# Editing an antibody Fv against a cyanobacterial DUF4327 protein

The starting design was an antibody Fv set against a largely helical patch of a DUF4327 domain-containing protein from Cyanobacteriota. All structures and effects on binding here were computed, and none was tested experimentally.

Target sequence, possibly a single domain: MSQQVIQPMVKFQRQVHSLVTSDIIKPTDSIWKIALLYGDEWPYWKQQLLEFDFSMQDPVSELIAVEAWDEE

Starting Fv: VH: QVQLVESGGNVVQPGRSLRLSCTASGFTFSNYFMHWVRQAPDKGLEWVAIIEQDGDFTFYADSVKGRFTISRDNSKDTLYLQMNSLRAEDTAVYYCAKFGYGDDGLLYMDVWGQGTTVTVSS VL: DIQMTQSPSTLSASVGDRVTITCRASQSIYNFLAWYQQKPGKAPKLLIYKASSLESGVPSRFSGSGSGTEFTLTISGLQPDDFATYYCQQIRDGFTFGQGTKVEIK

Here is the predicted structure of the unmutated complex.
């Protein structure tokens, strides 16, 4: 009955995971390569990732491995 | 009017350096990935380099890696290509290009400059 | 490296013809493919992105299709303004262009 609220980072992570399982990007690709797929939304997601202490050179696999998106 | 204008092409000897510029107007330059693409005489297009919106990341074709440096100055709406250790095979028209956004946020080169010519010969 | 092979290298056609240009990738690029038109002495112009999406302002006689490793650009009702060289480009891994297809008006 209550609707589930999906956090933006959970939705973003699921999208990235889908890109990996579809072989569109590799888990070893650097995170900044995702920007090629997010267009004008990328500055927002980049800022969020930086606030969670990601480096844009980190592999996508580290983004996918996050189990809970805690406050920074 | 979205526009890109390249400059700095010249005739130079092998081993010398050259710096290209690309001035952008008509869009918010800092929102977009930028590229250099070149075309040698009677040849096809060859991608050269890409730079991220803030300049945090650059990536190069193997043929220019270690010799060329892409950079940008967002306060001047200008893209640069520093070309060192120039070789005869670097002779080409050099285009700058803007990645644009499609319906799904995918990026393609939607705006190109008219090109600037670099000739490397003795 | 993902290699892009276009065929034919050159084609001749008459105004009004339907022409088809093909592009083959050495490995799957999903739909990460664009088509560009380049006229002599001019910069390339984007026609098609995401394999089949028409760029704004491009005439509807241009269409793209395909996914994976095989892609086509079709020009329905060729016009004099369409004589040019056409390039495909993949952006799945790197940014490789095909070698080009020159379309000559008969």
């Amino acid at each position: 009955m209550s609707q589930q609220v999906i956090q933006p980072m959970v939705k973003f992570q699921r999208q990235v995971h889908s890109l990996v399982t579809s072989d569109i990007i590799k888990p070893t690709d650097s995170i900044w390569k995702i920007a090629l797929l997010y267009g004008d939304e990328w500055p927002y997601w980049k800022q969020q990732l930086l606030e969670f202490d990601f480096s844009m050179q980190d592999p996508v696999s580290e983004l996918i491995a996050v189990e809970a998106w805690d406050e920074e | 009017q979205v526009q890109l204008v390249e400059s700095g092409g010249n005739v130079v000897q092998p081993g010398r350096s050259l710096r290209l510029s690309c001035t952008a107007s008509g869009f918010t330059f800092s929102n977009y990935f930028m590229h250099w693409v070149r075309q040698a005489p009677d040849k096809g297009l060859e991608w050269v380099a890409i730079i991220e919106q803030d300049g945090d990341f650059t990536f190069y074709a193997d043929s220019v890696k270690g010799r060329f440096t892409i950079s940008r100055d967002n306060s001047k709406d200008t893209l640069y290509l520093q070309m060192n250790s120039l070789r005869a095979e670097d002779t080409a028209v050099y285009y700058c290009a803007k990645f644009g956004y499609g319906d799904d946020g995918l990026l393609y080169m939607d705006v190109w400059g008219q090109g600037t010519t670099v000739t490397v010969s003795s | 490296d993902i290699q892009m092979t276009q065929s034919p290298s050159t084609l001749s056609a008459s105004v009004g013809d339907r022409v088809t240009i093909t592009c083959r990738a050495s490995q799957s690029i999903y739909n990460f493919l664009a088509w560009y038109q380049q006229k002599p002495g001019k910069a390339p112009k984007l026609l098609i992105y995401k394999a089949s999406s028409l760029e704004s302002g491009v005439p509807s006689r241009f269409s793209g299709s395909g996914s994976g490793t095989e892609f086509t650009l079709t020009i329905s009702g060729l016009q004099p303004d369409d004589f040019a060289t056409y390039y495909c480009q993949q952006i799945r891994d790197g940014f490789t262009f095909g070698q080009g297809t020159k379309v000559e008006i008969k």

HC and LC mark the antibody's heavy and light chains, each numbered sequentially.

HC Phe33, Phe99 and Leu107 and LC Phe95 gathered around target Leu36. HC Leu106 and LC Phe32 met target Leu37, LC Tyr30 and Phe32 covered target Ile24, and HC Phe57 and Phe59 leaned on target Trp32. HC Tyr101 lay over the target's Gly39–Asp40 loop. HC Glu52, Asp54 and Asp56 formed salt bridges with target Lys46, as LC Asp93 did with target Lys33. LC Arg92 made a backbone hydrogen bond to target Lys33, while its positive charge sat near both that lysine and target Lys26.

Each variant was built on and compared with the reference, meaning the best design so far, initially this one.

## HC I50K/Y101N and LC R92H

Predicted affinity was lower for this variant. HC Ile50 had grazed target Leu36, so lysine there may have put a charge beside a hydrophobic surface. HC Asn101 lacked the ring that had covered target Gly39 and Asp40, and LC His92 removed most of a positive charge near the target's lysines. No reliable pose emerged, leaving the new contacts unknown.

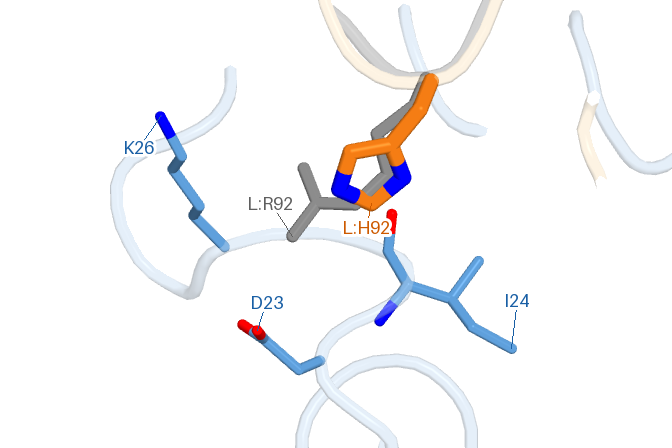
LC R92H near target Asp23, Ile24 and Lys26, with the variant overlaid on the reference pose, the old side chain gray, the new one orange and target residues blue. These views use one predicted model apiece and draw its polar contacts as dashes; only those that persist from model to model count as bonds in the text.

## HC E52Q/D104K

This pair was predicted to destabilize the complex. Glutamine could not reproduce the salt bridge from HC Glu52 to target Lys46, and the other edit reversed a charge at the edge of target Leu37. Either could have mattered, but the variant's placement was too uncertain to tell.

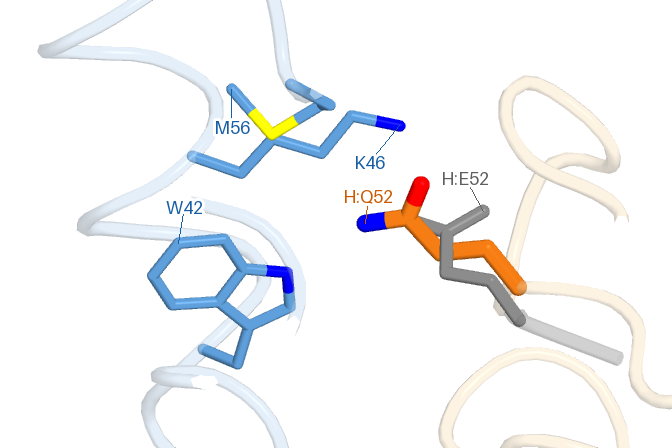
HC E52Q with target Trp42, Lys46 and Met56.

## HC Y101E and LC R92H

By the model, this variant was less likely to bind. Glutamate replaced the HC ring lying against target Asp40, plausibly bringing two negative charges together. That remained an inference, since the pose was unresolved and LC His92 came along too.

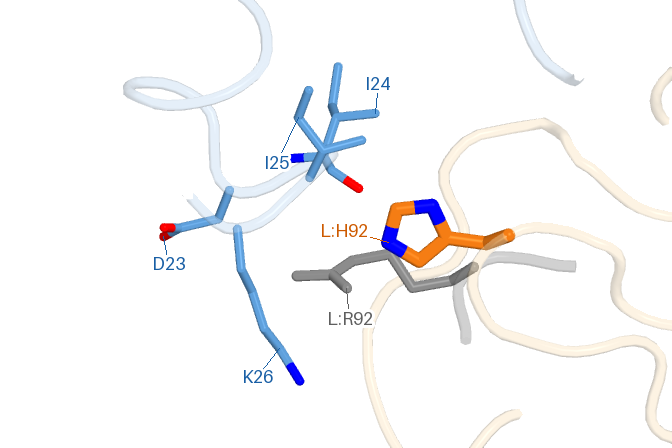
LC R92H beside target Asp23, Ile24, Ile25 and Lys26.

## HC Y101D/G105N and LC D93G

These edits lowered predicted affinity and gave no dependable pose. HC Asp101 risked repelling target Asp40, HC Asn105 added bulk where glycine had skimmed target Leu36, Leu37 and Gly39, and LC Gly93 gave up the salt bridge to target Lys33.

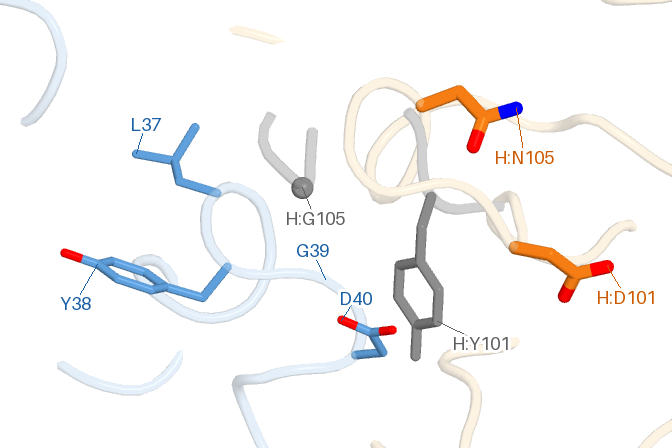
HC Y101D/G105N, overlaid on the reference pose, near target Leu37, Tyr38, Gly39 and Asp40.

## HC F99Q and LC R92K

Predicted affinity was about unchanged, and the reference stayed. HC Gln99 lost the phenylalanine's contact with target Leu36. LC Lys92 left the arginine's position near the target's lysines, instead hydrogen-bonding to the backbone of target Asp23 and resting on Ile24. A loss and a gain may have cancelled, or both may have been small.

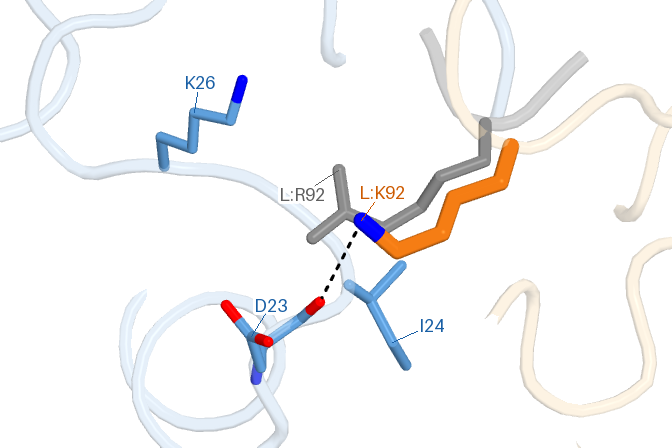
LC R92K with target Asp23, Ile24 and Lys26.

## HC G105E/L106F

The modeled complex was about as stable as before, so neither edit was kept. HC Phe106 met target Leu37 as leucine had, and HC Glu105 only brushed target Leu36, Leu37 and Tyr38. LC Arg92 was no longer close to target Lys26. This edge apparently had room for larger side chains without rewarding them.

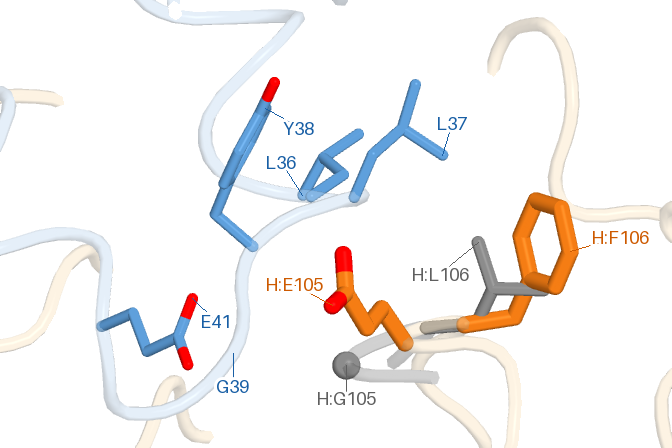
HC G105E/L106F alongside target Leu36, Leu37, Tyr38, Gly39 and Glu41.

## HC F57L/G105A and LC F32W

By the model, this variant was about as likely to bind as the reference, which remained in place. HC Leu57 kept target Trp32 and reached Met56, while HC Ala105 settled against target Tyr38. The broader LC Trp32 added target Ile25 and Leu36 to Ile24 and Leu37. The contacts did not explain why wider coverage brought no gain.

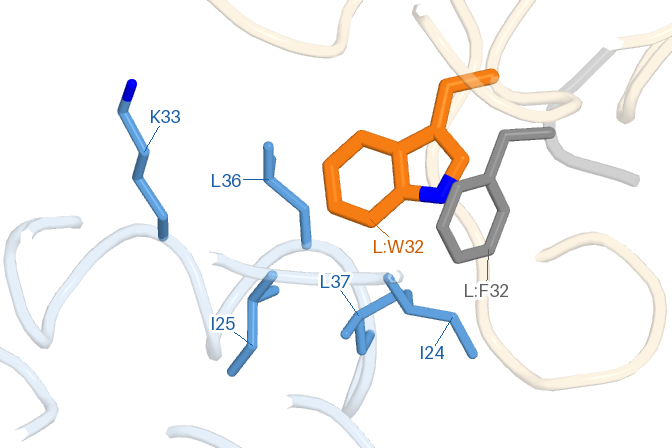
LC F32W among target Ile24, Ile25, Lys33, Leu36 and Leu37.

## HC N31K and LC Y30H

Predicted affinity was higher, and this variant became the reference. HC Asn31 had made no lasting contact, whereas lysine lay against target Asp40. No salt bridge appeared, but a positive side chain plausibly suited that acidic loop. LC His30 traded the tyrosine's packing on target Ile24 for a light touch on Asp23. Neither edit was tried alone.

The surrounding contacts also differed in this model. HC Phe57 faced target Met56 and Gln57, and LC Arg92 gained a salt bridge to target Asp29 and a hydrogen bond to the Ile24 backbone.

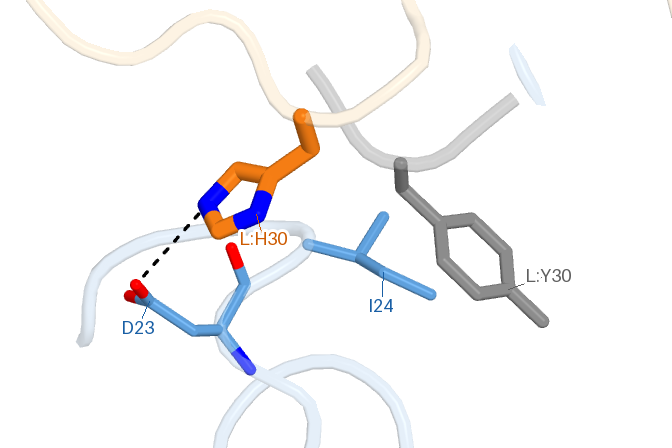
LC Y30H next to target Asp23 and Ile24.

## HC E52S/F57D

Predicted affinity held roughly level, and the edits were dropped. HC Ser52 lost the glutamate's hydrogen bond to target Trp42 and salt bridge to Lys46. However, HC Asp57 formed its own bridge to that lysine while still touching target Met56, and HC Leu107 regained target Leu36. Moving the acid may have compensated for its removal.

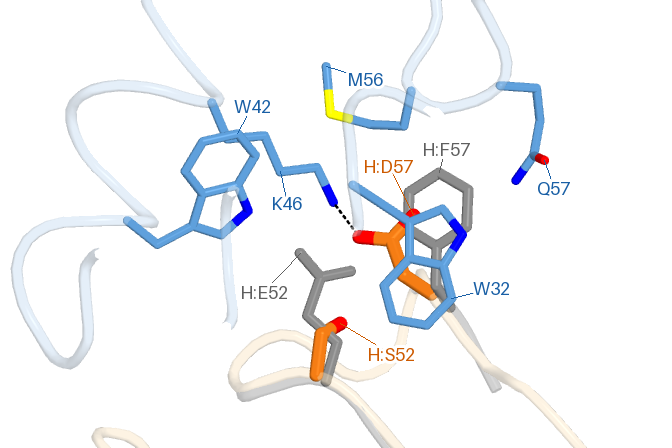
HC E52S/F57D with target Trp32, Trp42, Lys46, Met56 and Gln57.

## HC F33S and LC F32H/R92K

This combination was predicted to destabilize the complex severely, and its pose was unresolved. HC Phe33 had covered target Ala35 and Leu36, and LC Phe32 had covered Ile24 and Leu37. Making both more polar probably weakened the hydrophobic center. LC Lys92 seemed a less likely cause, having been tolerated earlier.

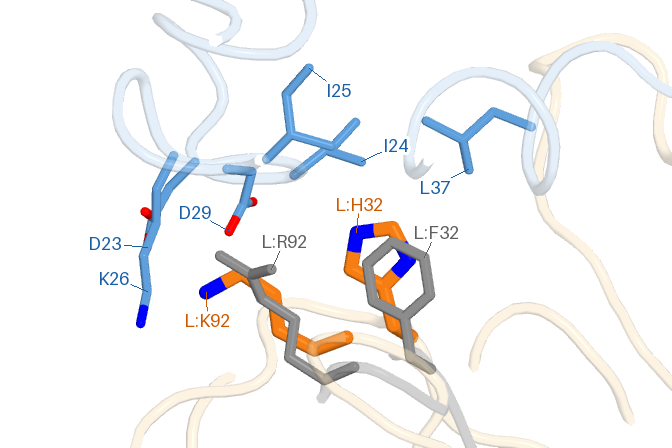
LC F32H/R92K near target Asp23, Ile24, Lys26, Asp29 and Leu37.

## HC Y101T and LC R92Q/F95S

Predicted affinity was far lower. Small polar residues replaced the HC ring over target Gly39 and the LC ring on target Leu36, and LC Gln92 could not form the salt bridge to target Asp29. Lost packing was a plausible cause, though no trustworthy pose was available to check.

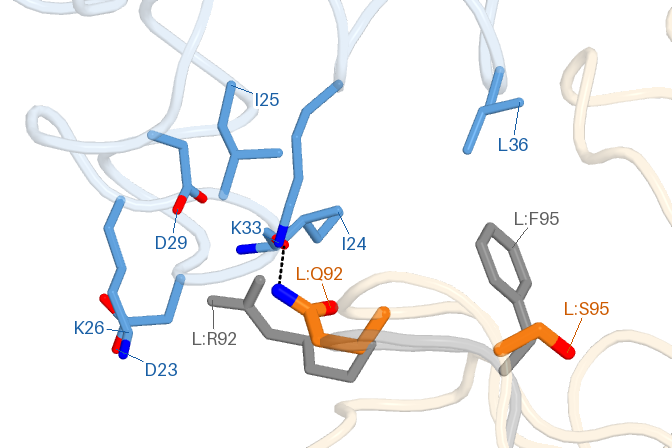
LC R92Q/F95S with target Ile24, Lys26, Asp29, Lys33 and Leu36.

## LC I91L/R92K

Modeled stability hardly moved, leaving the reference unchanged. Neither isoleucine nor leucine at LC 91 engaged the target steadily. LC Lys92 again found the backbone of target Asp23 and the side chain of Ile24, giving up both the Asp29 salt bridge and the proximity to the target's lysines, perhaps an even trade. HC Phe99 also lost target Leu36.

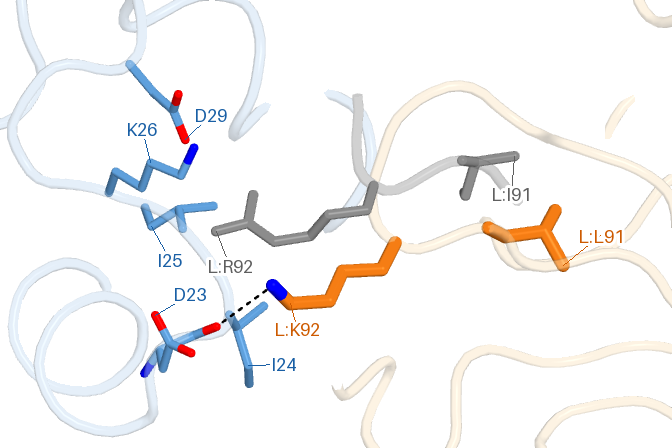
LC I91L/R92K near target Asp23, Ile24, Ile25, Lys26 and Asp29.

## HC F57M/F59H and LC F95L

The model found this variant less likely to bind and could not place it reliably. The replaced phenylalanines had met target Met56 and Gln57 (HC 57), Trp32 (HC 59) and Leu36 (LC 95). Since HC 57 had accepted other residues, the more polar HC His59 or smaller LC Leu95 seemed likelier causes.

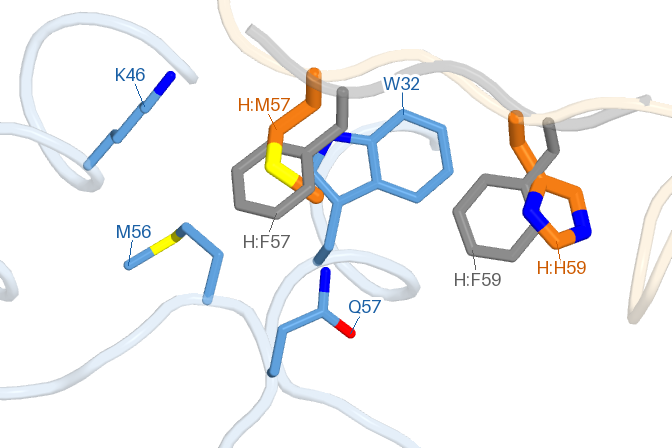
HC F57M/F59H beside target Trp32, Lys46, Met56 and Gln57.

## HC D56L/Y101R and LC F32T

Predicted affinity fell sharply, with no settled pose. HC Leu56 removed a salt bridge to target Lys46, and LC Thr32 offered much less surface to target Ile24 and Leu37. HC Arg101 replaced the ring on target Gly39, and any attraction to nearby Asp40 was evidently insufficient to offset the combined changes.

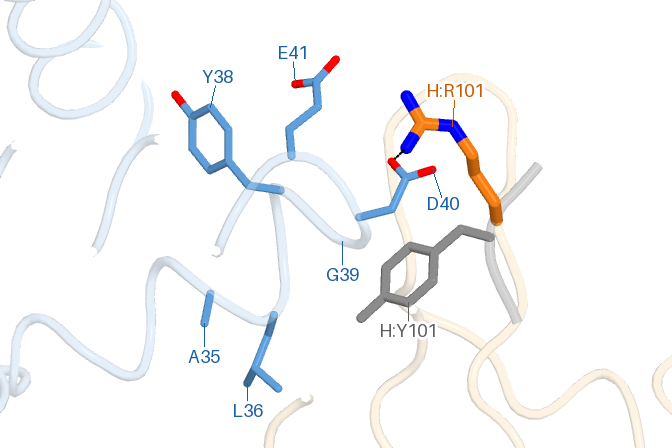
HC Y101R with target Ala35, Leu36, Tyr38, Gly39, Asp40 and Glu41.

## HC D54T and LC H30T/D93Y

By the model, binding became much less likely. HC Asp54 had paired with target Lys46 and LC Asp93 with target Lys33, so both lysines lost an acidic partner. That seemed more consequential than replacing LC His30, which had only grazed target Asp23, but the new contacts could not be determined.

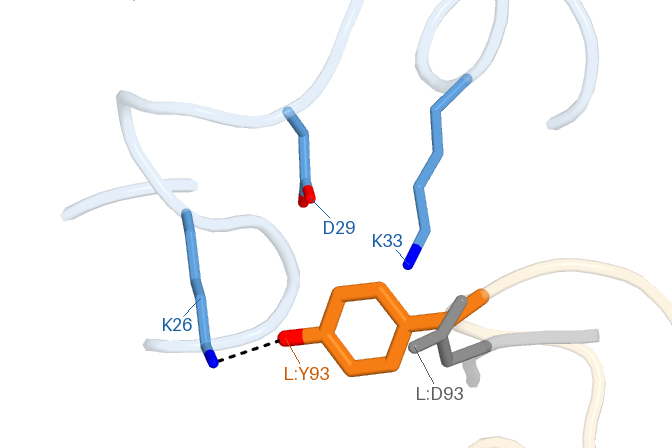
LC D93Y near target Lys26, Asp29 and Lys33.

## HC Y101Q and LC H30N/F95L

These edits were predicted to destabilize the complex, and the pose was uncertain. Rings were removed from target Gly39 (HC 101) and Leu36 (LC 95), along with the histidine near Asp23. Every variant replacing HC Tyr101 or LC Phe95 had fared worse, suggesting that flat aromatic surfaces suited those spots, although other edits were always present.

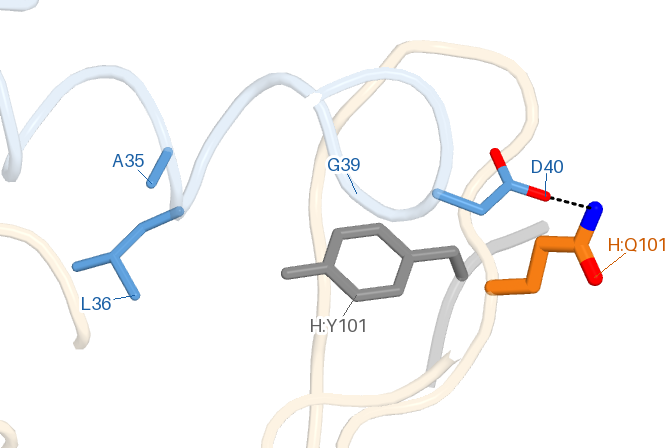
HC Y101Q against target Ala35, Leu36, Gly39 and Asp40.

## HC K31Y/F57E

Predicted affinity was lower for this pair, and no clear pose emerged. HC Tyr31 removed the positive charge beside target Asp40, and HC Glu57 replaced the ring on target Met56 and Gln57. Losing the lysine may have mattered, but so may adding another acid with HC Glu52 still present, unlike in the Asp57 variant.

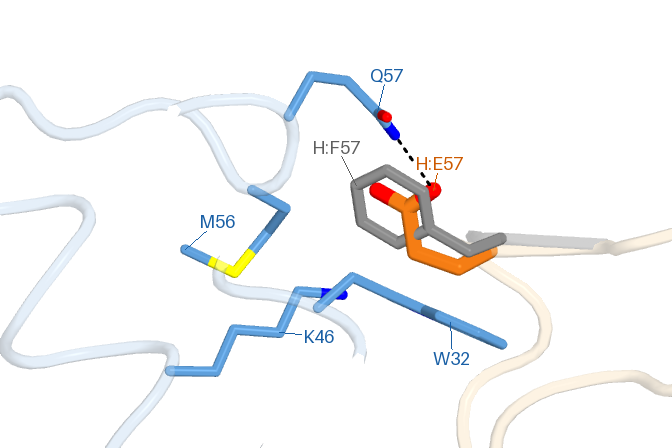
HC F57E with target Trp32, Lys46, Met56 and Gln57.

## HC Y32K/L107Y and LC R92Y

Predicted affinity was far higher, making this the new reference. HC Tyr32 had made no lasting contact, but lysine lay against target Asp40 and formed a salt bridge. LC Tyr92 kept the hydrogen bonds involving target Ile24 and Lys33 and added packing on Ile24. It gave up the Asp29 salt bridge but also removed a positive charge near the target's lysines.

HC 107 had no steady contact before or after. Elsewhere, HC Phe33 reached target Gly39, HC Glu52 packed against Trp42, and HC Phe57 left Met56. The new salt bridge and neutral ring were both plausible contributors, though no variant separated the edits.

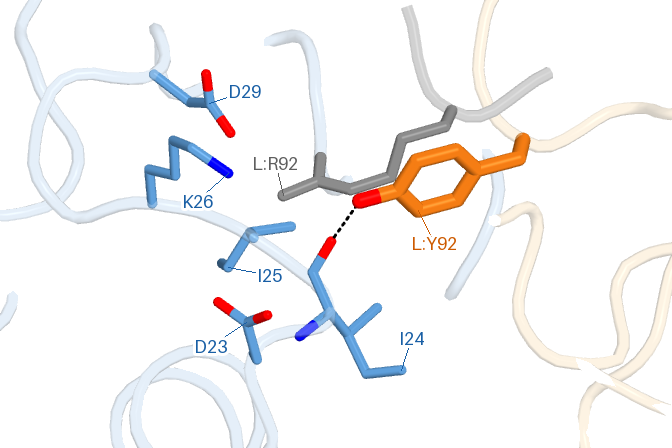
LC R92Y beside target Asp23, Ile24, Ile25, Lys26 and Asp29.

## The overall best design

The best design carried HC N31K/Y32K/L107Y and LC Y30H/R92Y. Its predicted affinity was far higher than the starting design's, with moderate confidence in the modeled interface.

Final Fv: VH: QVQLVESGGNVVQPGRSLRLSCTASGFTFSKKFMHWVRQAPDKGLEWVAIIEQDGDFTFYADSVKGRFTISRDNSKDTLYLQMNSLRAEDTAVYYCAKFGYGDDGLYYMDVWGQGTTVTVSS VL: DIQMTQSPSTLSASVGDRVTITCRASQSIHNFLAWYQQKPGKAPKLLIYKASSLESGVPSRFSGSGSGTEFTLTISGLQPDDFATYYCQQIYDGFTFGQGTKVEIK

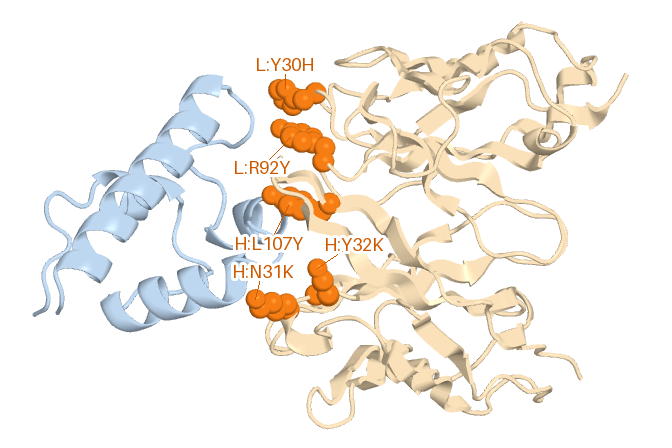
The whole final complex, with the target pale blue, the binder pale orange and side chains that differ from the start as orange spheres.

## What this target wants from a binder

The predictions favored an aromatic center, with HC Phe33 and LC Phe95 on target Leu36, LC Phe32 on Ile24 and Leu37, and HC Tyr101 across Tyr38, Gly39 and Asp40. Beside target Ile24, they favored a combination including LC Tyr92 and His30, both hydrogen-bonding to the target backbone in the final model.

Around that center they favored complementary charges, with lysines at HC 31 and 32 facing target Asp40, and acids at HC 52, 54 and 56 facing target Lys46. Extra bulk at HC 105 and 106 brought no predicted benefit.

Since edits always came in groups, the lessons for single positions remained inferences. The predictions argued against swapping the central rings for small or polar residues, placing acids near target Asp40, and removing an acidic partner of target Lys46 or Lys33 without supplying another.